Reading an Interface: A Helical Minibinder on a HIT Family Protein

The target is a HIT family protein from Candidatus Saccharibacteria. The family is named for its histidine triad motif, and many members bind nucleotides. The binder is a 70-residue helical minibinder. All structures and outcomes here are computed, not measured, so any predicted effect on binding may be wrong.

Target sequence: MDNTKQLCSFCKENNLLRVNVLYEDDLWYITDMEQGSINNAALAITKRHISTPFELNKGEWVALQEIINKMKSFVDDKEIPDGYNIGWNVNKTGGQNVAHAHLHLLARYKDEPLAGKGIRHIFKQPENKR
Starting binder sequence: GDPELAKKMARIKKLFPEYYDEFLKIYEKLGEAYVKQFFKLAKGIPPNDIEKFKKLLLEFLDIAEGAMNQ

Here is the predicted structure of the unmutated complex.
Amino acid sequence: MDNTKQLCSFCKENNLLRVNVLYEDDLWYITDMEQGSINNAALAITKRHISTPFELNKGEWVALQEIINKMKSFVDDKEIPDGYNIGWNVNKTGGQNVAHAHLHLLARYKDEPLAGKGIRHIFKQPENKR
Amino acid sequence: GDPELAKKMARIKKLFPEYYDEFLKIYEKLGEAYVKQFFKLAKGIPPNDIEKFKKLLLEFLDIAEGAMNQ
Repeated sequence: MDNTKQLCSFCKENNLLRVNVLYEDDLWYITDMEQGSINNAALAITKRHISTPFELNKGEWVALQEIINKMKSFVDDKEIPDGYNIGWNVNKTGGQNVAHAHLHLLARYKDEPLAGKGIRHIFKQPENKR
Repeated sequence: GDPELAKKMARIKKLFPEYYDEFLKIYEKLGEAYVKQFFKLAKGIPPNDIEKFKKLLLEFLDIAEGAMNQ
């Protein structure tokens, strides 16, 4: 359905995002979009309109190694973190809000109230039990 | 503002008052370009095909809700 592609905020050709584009090539682009209380973060977003990392082709996977290094450099240049999270949210149930594959890199600092809480934090919440 | 956009926004309010507040929230949070993209796609729908227009509107509201929460 072309409507999902034409209404997608992460399809770069639609010009719908209000972010700085830090890097761009034929396969990926990188932005500096903030993530809630985390204001030093990067997104790597596929140029193709695909929904999840399970749809990445081999070329996109191979390129991602350098893309992650660039994301780290952009984050480090702003303020060197004490730690990082790197990861995907896949589908709405996994916390994905825009149905266009994107990888997060989040800077973490020792003075955060939740410093030390990583991606497994949800598994440790008894209220999340099915 | 843009008088053509204002006219198109008024059409949403007239035809679909139950969705108008959500449409306004999208305009406020994501900006004018986002709602103009919706209206660009709506141009391809005959003016009397209200059901097709409604289908596009509901799809837009769902996608835009995700973008507002990103």

The target site combines a greasy patch around Leu7, Leu16, Phe10 and Val98 with polar Asn3, Ser9 and Asn97 and positively charged Arg18 and Lys92. Binder helices 3 and 4 supply most of the starting contacts. Tyr34, Gln37 and Leu41 lie on helix 3; Leu56, Glu59, Phe60, Asp62, Ile63 and Asn69 lie on helix 4, with Gln70 just after it. Each candidate is compared with the best design so far, which at first is the starting design.

1. What happens when helix 3 loses an aromatic ring and the end of helix 4 gets a smaller polar residue, through Tyr34Leu/Asn69Ser? The candidate ranks lower, and the starting design stays in place. Tyr34 hydrogen-bonds to the backbone of target Leu7 and rests on target Ser9 and Leu16. Leu34 still touches Leu7 and Leu16, but it has no polar group to make that bond, a likely part of the loss. Ser69 keeps the contacts of Asn69, including a bond from its own backbone to target Asn97.

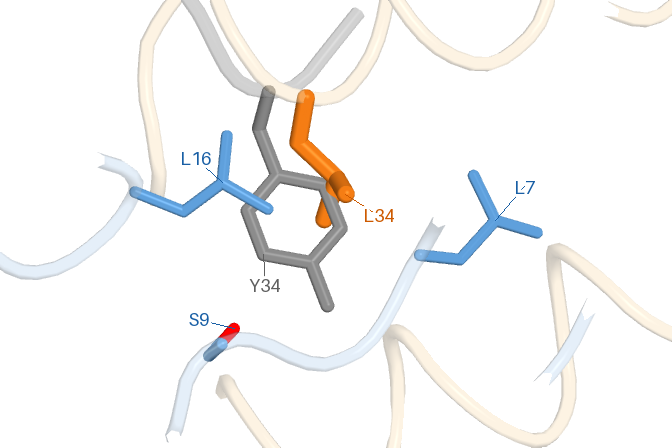
Tyr34Leu beside target residues Leu7, Ser9 and Leu16, with the old side chain in gray, the new one in orange and the target in blue. Throughout, dashed lines are the polar contacts of just the one model drawn; the text follows the consensus of the predictions, so the two can differ.

2. Does the charged side chain at position 59, midway along helix 4, matter if it is cut down by Glu59Thr? The change is predicted to be tolerated: the candidate ranks about level, and the best design so far is kept. Glu59 hydrogen-bonds to target Asn3, whereas Thr59 only grazes target Leu7. The lost bond was probably worth little in the model.

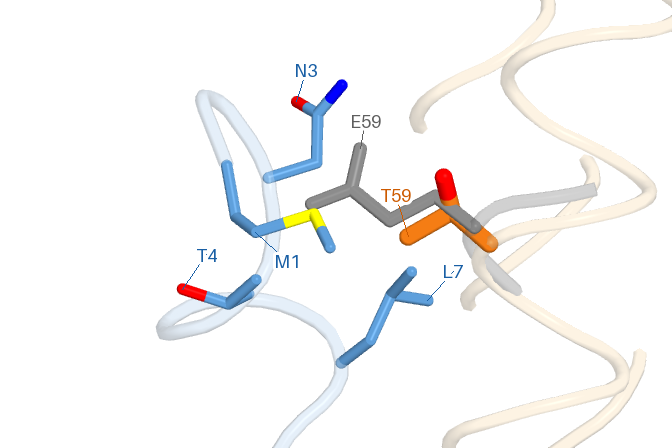
Glu59Thr with target residues Met1, Asn3, Thr4 and Leu7.

3. Could a large aromatic ring serve better at 59, alongside a greasy residue on helix 2, in Lys29Ile/Glu59Trp? This pair is predicted to be strongly damaging and is dropped. Lys29 had only a glancing contact with target Arg18, and Glu59 had its bond to Asn3. The model does not place this candidate reliably, so its new contacts cannot be read. Losing the Glu59 bond is unlikely to be the whole story, since Glu59Thr lost it at no clear cost.

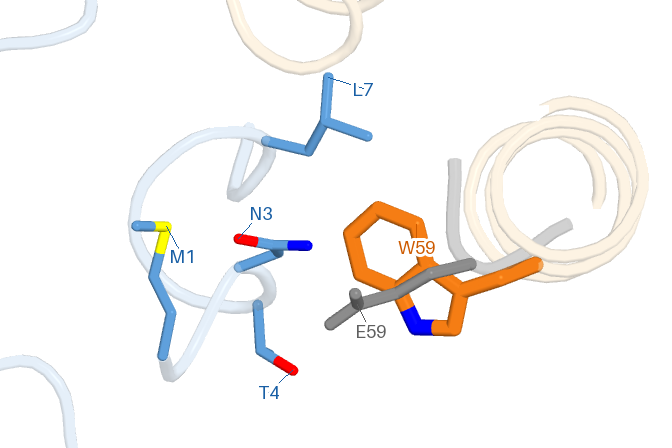
Glu59Trp with target residues Met1, Asn3, Thr4 and Leu7.

4. How much side chain is needed at the binder's last residue, and at position 30 on helix 2, when both are trimmed by Leu30Ala/Gln70Asn? The modelled interaction gets weaker, and the change is not carried forward. Asn70 keeps the hydrogen bond to target His102 and adds one from its own backbone to target Gln35, but it gives up contact with target Phe10. Residue 30 scarcely meets Arg18 either way. Gln37 also loses Leu16, and Asn69 loses its packing on Asn97. The shorter reach of Asn70 may contribute, but the pair cannot be separated.

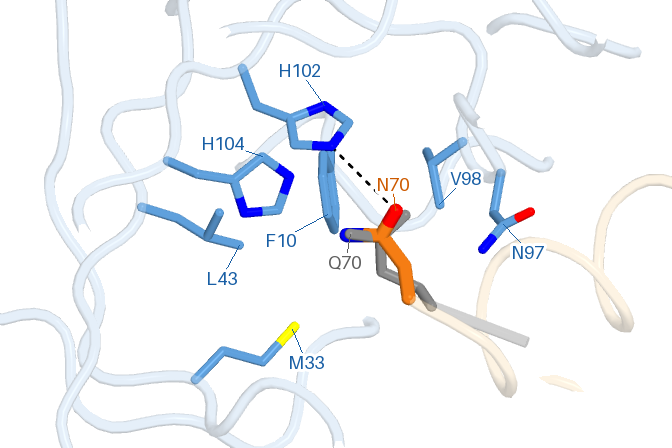
Gln70Asn near target residues Phe10, Met33, Leu43, Asn97, Val98, His102 and His104.

5. Can two small alanines at the edges of the interface do more as polar residues, through Ala33His on helix 3 and Ala67Asp on helix 4? The candidate ranks higher and becomes the best design so far, so both changes are carried forward. Ala33 and Ala67 made only slight contacts. His33 hydrogen-bonds to the backbone of target Leu16 and lies against Leu16 and Arg18, while Asp67 hydrogen-bonds to target Ser9. Tyr34 loses its bond to Leu7's backbone. The new polar contacts plausibly outweigh that, though the pair does not show how much each adds.

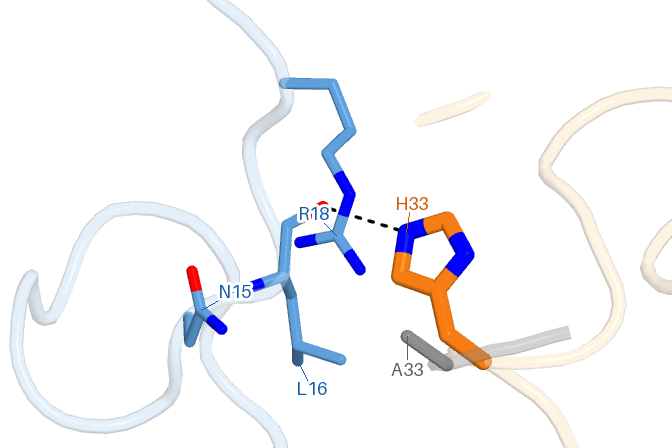
Ala33His with target residues Asn15, Leu16 and Arg18.

6. Is it the bulk of His33 or its polarity that counts, as His33Leu can test? The candidate ranks lower, and His33 stays. Leu33 has only light contact with target Asn15 and Leu16; the hydrogen bond and the contact with Arg18 are gone. Binder Leu41 also loses target Asn3. As this is a single change, it suggests that a greasy side chain cannot replace what histidine's polar ring does here.

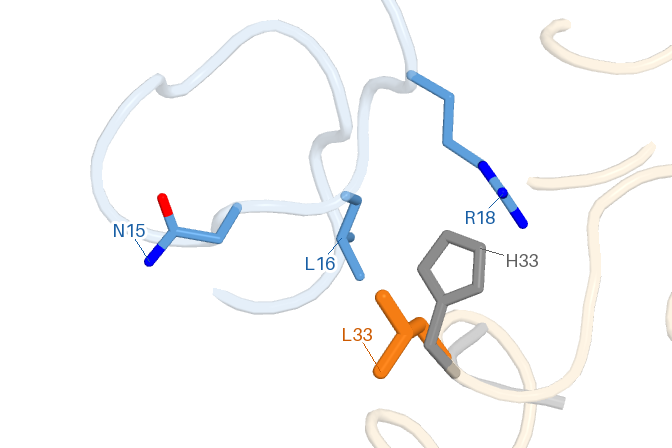
His33Leu with target residues Asn15, Leu16 and Arg18.

7. What does a negative charge do in place of the helix 3 tyrosine, with a small polar residue at 59, in Tyr34Glu/Glu59Ser? The candidate is far inferior by the score, and the best design so far is unchanged. Tyr34 was resting on target Ser9 and Leu16, and Glu59 was bonded to Asn3. No trustworthy placement comes out of the model, so the new contacts stay unknown. A charge set against greasy Leu16 is a plausible problem, given that losing Glu59 was tolerated before.

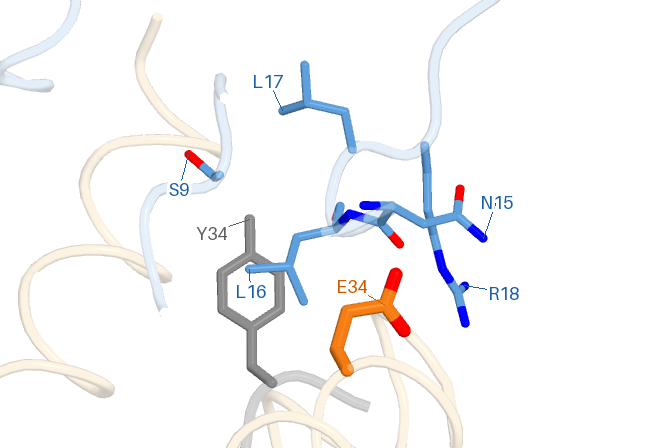
Tyr34Glu with target residues Ser9, Asn15, Leu16, Leu17 and Arg18.

8. How does the interface respond when four positions on helices 3 and 4 change together, in Leu41Ser/Ile63Pro/Gly66Asn/Asn69Gln? Predicted binding weakens greatly, and all four are set aside. Leu41 was touching target Asn3, Gln6 and Leu7, and Ile63 was touching Thr4 and Leu7. Gly66 lay close to Asn97 and Val98, and Asn69 bonded to Asn97 through its backbone. The candidate has no dependable pose. Proline tends to disrupt helices, which may contribute, but no single change can be blamed.

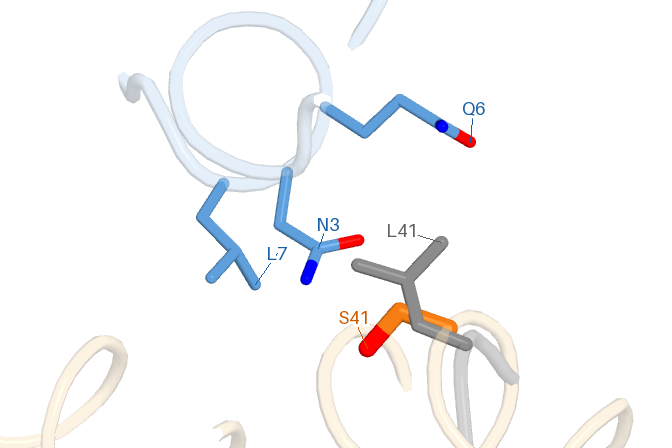
Leu41Ser laid onto the earlier design's pose, with target residues Asn3, Gln6 and Leu7.

9. Will other uncharged side chains do on helix 3, with a bulkier residue near the end of helix 4, in His33Gln/Tyr34Leu/Phe38Leu/Gly66Thr? The group is predicted to be severely damaging, and none of it is kept. His33 had its bond and packing at Leu16 and Arg18, Tyr34 its contacts with Ser9 and Leu16, while Phe38 and Gly66 sat at the margins. The predicted arrangement is too uncertain to show what replaced them. Two aromatic rings are lost at 34 and 38, a possible factor among four changes.

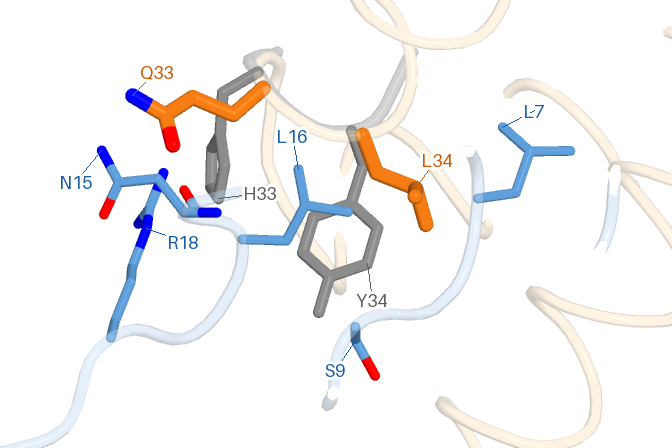
His33Gln and Tyr34Leu with target residues Leu7, Ser9, Asn15, Leu16 and Arg18.

10. What if helix 3 gains a negative charge and a helix 4 ring gains a hydroxyl, in Gln37Glu/Phe60Tyr? The candidate ranks much lower, and the best design so far holds. Gln37 bonds to the backbone of target Gln6 and touches Leu16; Phe60 rests on Leu7. The model offers no settled pose for the pair. Adding charge at 37 and polarity at 60 beside greasy residues could both hurt, but the two cannot be told apart.

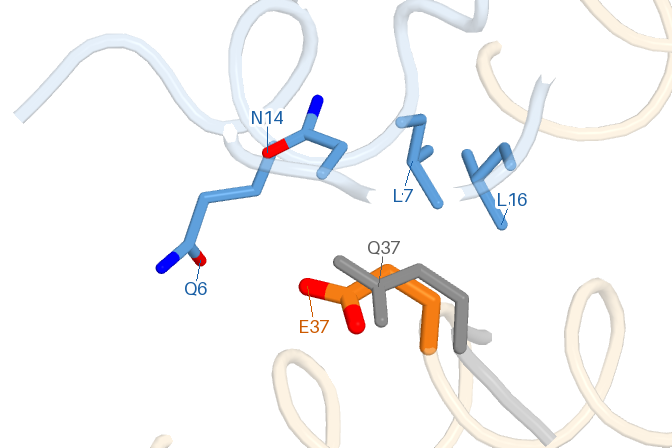
Gln37Glu with target residues Gln6, Leu7, Asn14 and Leu16.

11. Can helix 4 be made more polar along its length, in Leu56Gln/Glu59Lys/Asp62Glu/Asn69Ser? By the score this candidate is inferior, and the changes are dropped. Gln56 keeps Leu56's contact with target Asn3 and adds a hydrogen bond. Lys59 loses Glu59's bond there and only brushes Asp2 and Thr4. Glu62 has no lasting contact, so Asp62's salt bridge with target Lys92 disappears. Ser69 keeps the backbone bond to Asn97. The missing salt bridge is a reasonable suspect, though not an isolated one.

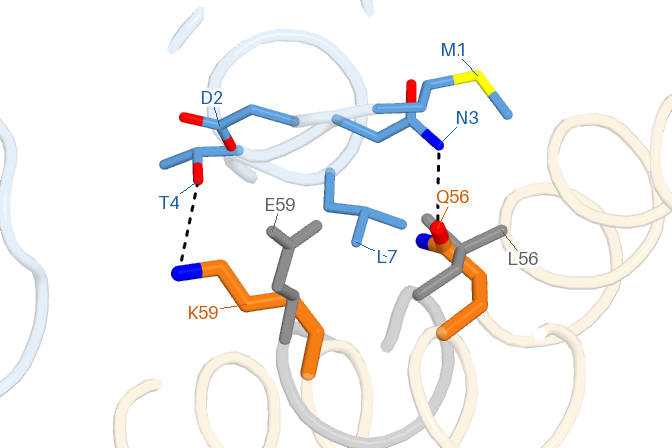
Leu56Gln and Glu59Lys with target residues Met1, Asp2, Asn3, Thr4 and Leu7.

12. Does reshaping the greasy and aromatic contacts help, in Tyr34Trp/Phe38Leu/Phe60Met/Asn69His? The modelled interaction gets far weaker, and nothing is carried forward. Tyr34 had held target Ser9 and Leu16, Phe60 had held Leu7, Phe38 had skimmed Leu7, and Asn69 had bonded to Asn97 through its backbone. Their replacements cannot be placed with confidence. Trp34 is aromatic too, so an aromatic ring at 34 does not by itself rescue this combination; the contacts do not say which change does the harm.

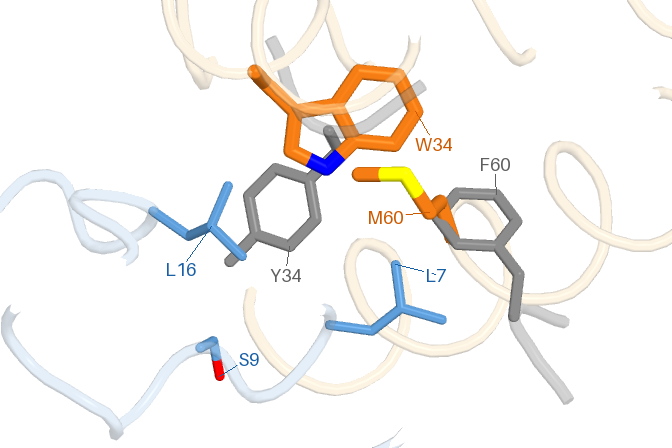
Tyr34Trp and Phe60Met with target residues Leu7, Ser9 and Leu16.

13. What remains if position 59 is stripped to a methyl group by Glu59Ala? The candidate ranks about the same, and Glu59 stays. Its hydrogen bond to target Asn3 vanishes, and Ala59 makes no steady contact with the target. With Glu59Thr giving the same result, the bond again appears to add little to predicted binding.

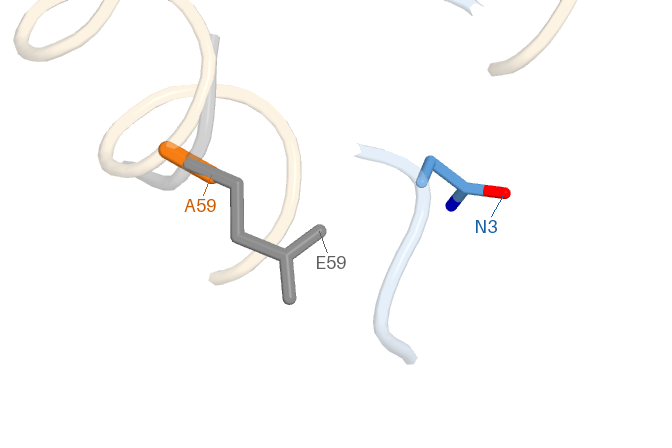
Glu59Ala with target residue Asn3.

14. Can a ring take over from the flexible amide at position 37 on helix 3, through Gln37His? The change is predicted to be advantageous, and His37 joins the best design so far. Like Gln37, His37 bonds to the backbone of target Gln6 and touches Leu16, and it also reaches Asn14. Binder Leu41 loses Asn3. The broader contact of the ring, with the polar bond retained, is a likely reason for the gain.

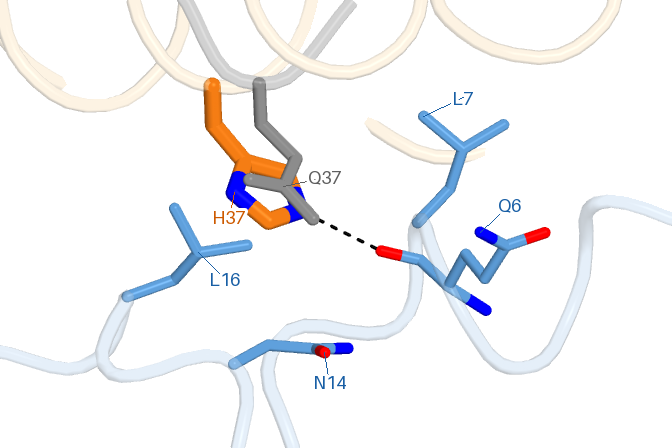
Gln37His with target residues Gln6, Leu7, Asn14 and Leu16.

15. What does a long, greasy side chain do at 59, when it arrives with three other changes in Leu5Phe/Phe23Ile/Leu41Val/Glu59Met? The candidate ranks higher, and all four changes are carried forward. Met59 touches target Asn3, Thr4 and Leu7, where Glu59 had one bond to Asn3. Val41 keeps Leu41's contacts with Gln6 and Leu7, while residues 5 and 23 have no steady target contact before or after. Ile63 loses Thr4. Met59's added greasy contact is the likeliest visible source of the gain, but the other changes are not ruled out.

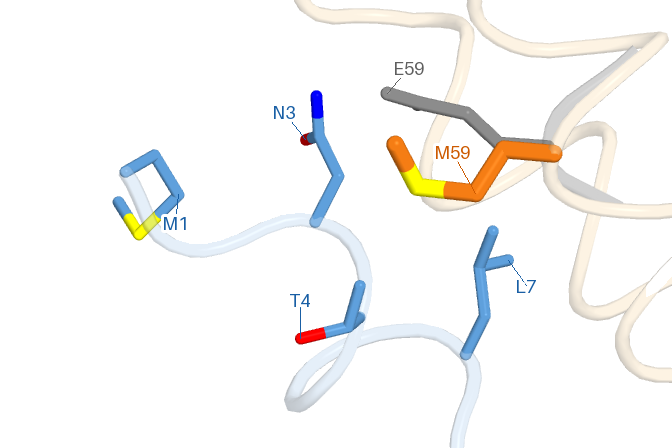
Glu59Met with target residues Met1, Asn3, Thr4 and Leu7.

16. How does the greasy patch on helix 4 take a positive charge, as in Ile63Lys? This single change is predicted to weaken binding greatly, and Ile63 stays. Ile63 rests on target Leu7; Lys63 touches both Leu7 and Thr4, so the contacts alone do not explain the drop. A charge placed against greasy Leu7 is a probable cost.

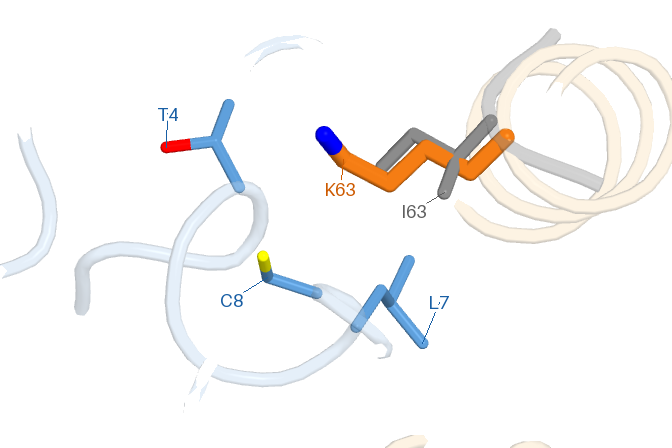
Ile63Lys with target residues Thr4, Leu7 and Cys8.

17. What if three positions return to their starting residues while Gly66 gains a methyl group, in His37Gln/Met59Glu/Gly66Ala/Asp67Ala? The candidate ranks far lower, and the best design so far is kept. Gln37 retains the bond to Gln6's backbone and the contact with Leu16 but loses Leu7 and Asn14. Glu59 barely meets Asn3, and Ala67 lacks Asp67's bond to Ser9. Ala66 gains contact with Asn97, yet Asp62's salt bridge with Lys92 is lost. Several contacts go at once, which fits the large drop without dividing the blame.

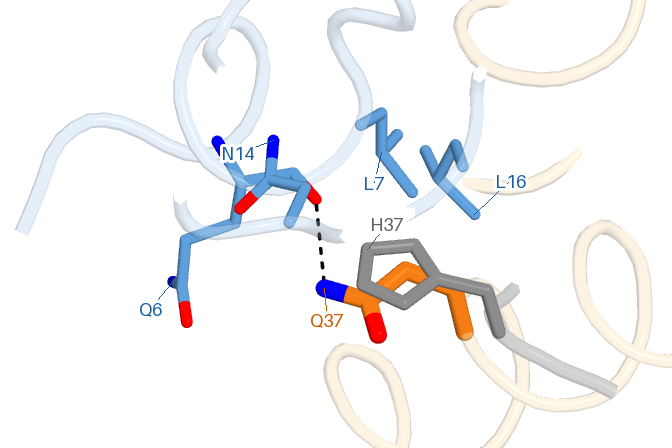
His37Gln with target residues Gln6, Leu7, Asn14 and Leu16.

The overall best is the candidate from paragraph 15. It carries Leu5Phe, Phe23Ile, Ala33His, Gln37His, Leu41Val, Glu59Met and Ala67Asp, and it ranks far higher than the starting design.

Final binder sequence: GDPEFAKKMARIKKLFPEYYDEILKIYEKLGEHYVKHFFKVAKGIPPNDIEKFKKLLLMFLDIAEGDMNQ

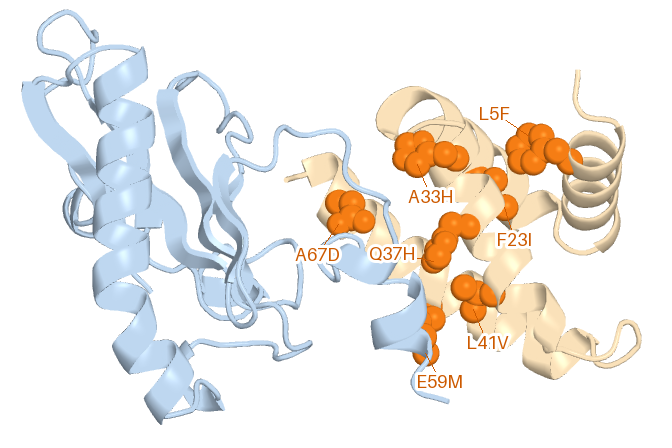
The whole final complex, with the target in pale blue, the binder in pale orange and the side chains that differ from the start as orange spheres.

What does this target want from a binder? The predictions favor two neighboring helices that cover Leu7 and Leu16 with greasy and aromatic side chains and place polar groups around them. On helix 3, histidine is favored at 37 over glutamine, and at 33 over leucine; both histidines bond to target backbone while also packing. Tyr34 is worth keeping: leucine, glutamate and tryptophan all appear in losing candidates, though always with other changes. Position 41 can be leucine or valine.

On helix 4, Ile63 should stay greasy, as lysine alone is predicted to be very costly. Phe60 is best left alone, with the doubt that its replacements were tried only in groups. Position 59 tolerates the loss of its charge, and methionine there belongs to a winning group. Asp62 facing Lys92 and Asp67 facing Ser9 are sensible polar partners, though neither is proven singly. Near the end of the helix, changes at Gly66 and Asn69 appear only in losing groups, so caution is reasonable. Above all, the predictions advise against putting charge on the greasy patch, and against judging a change by its number of contacts alone.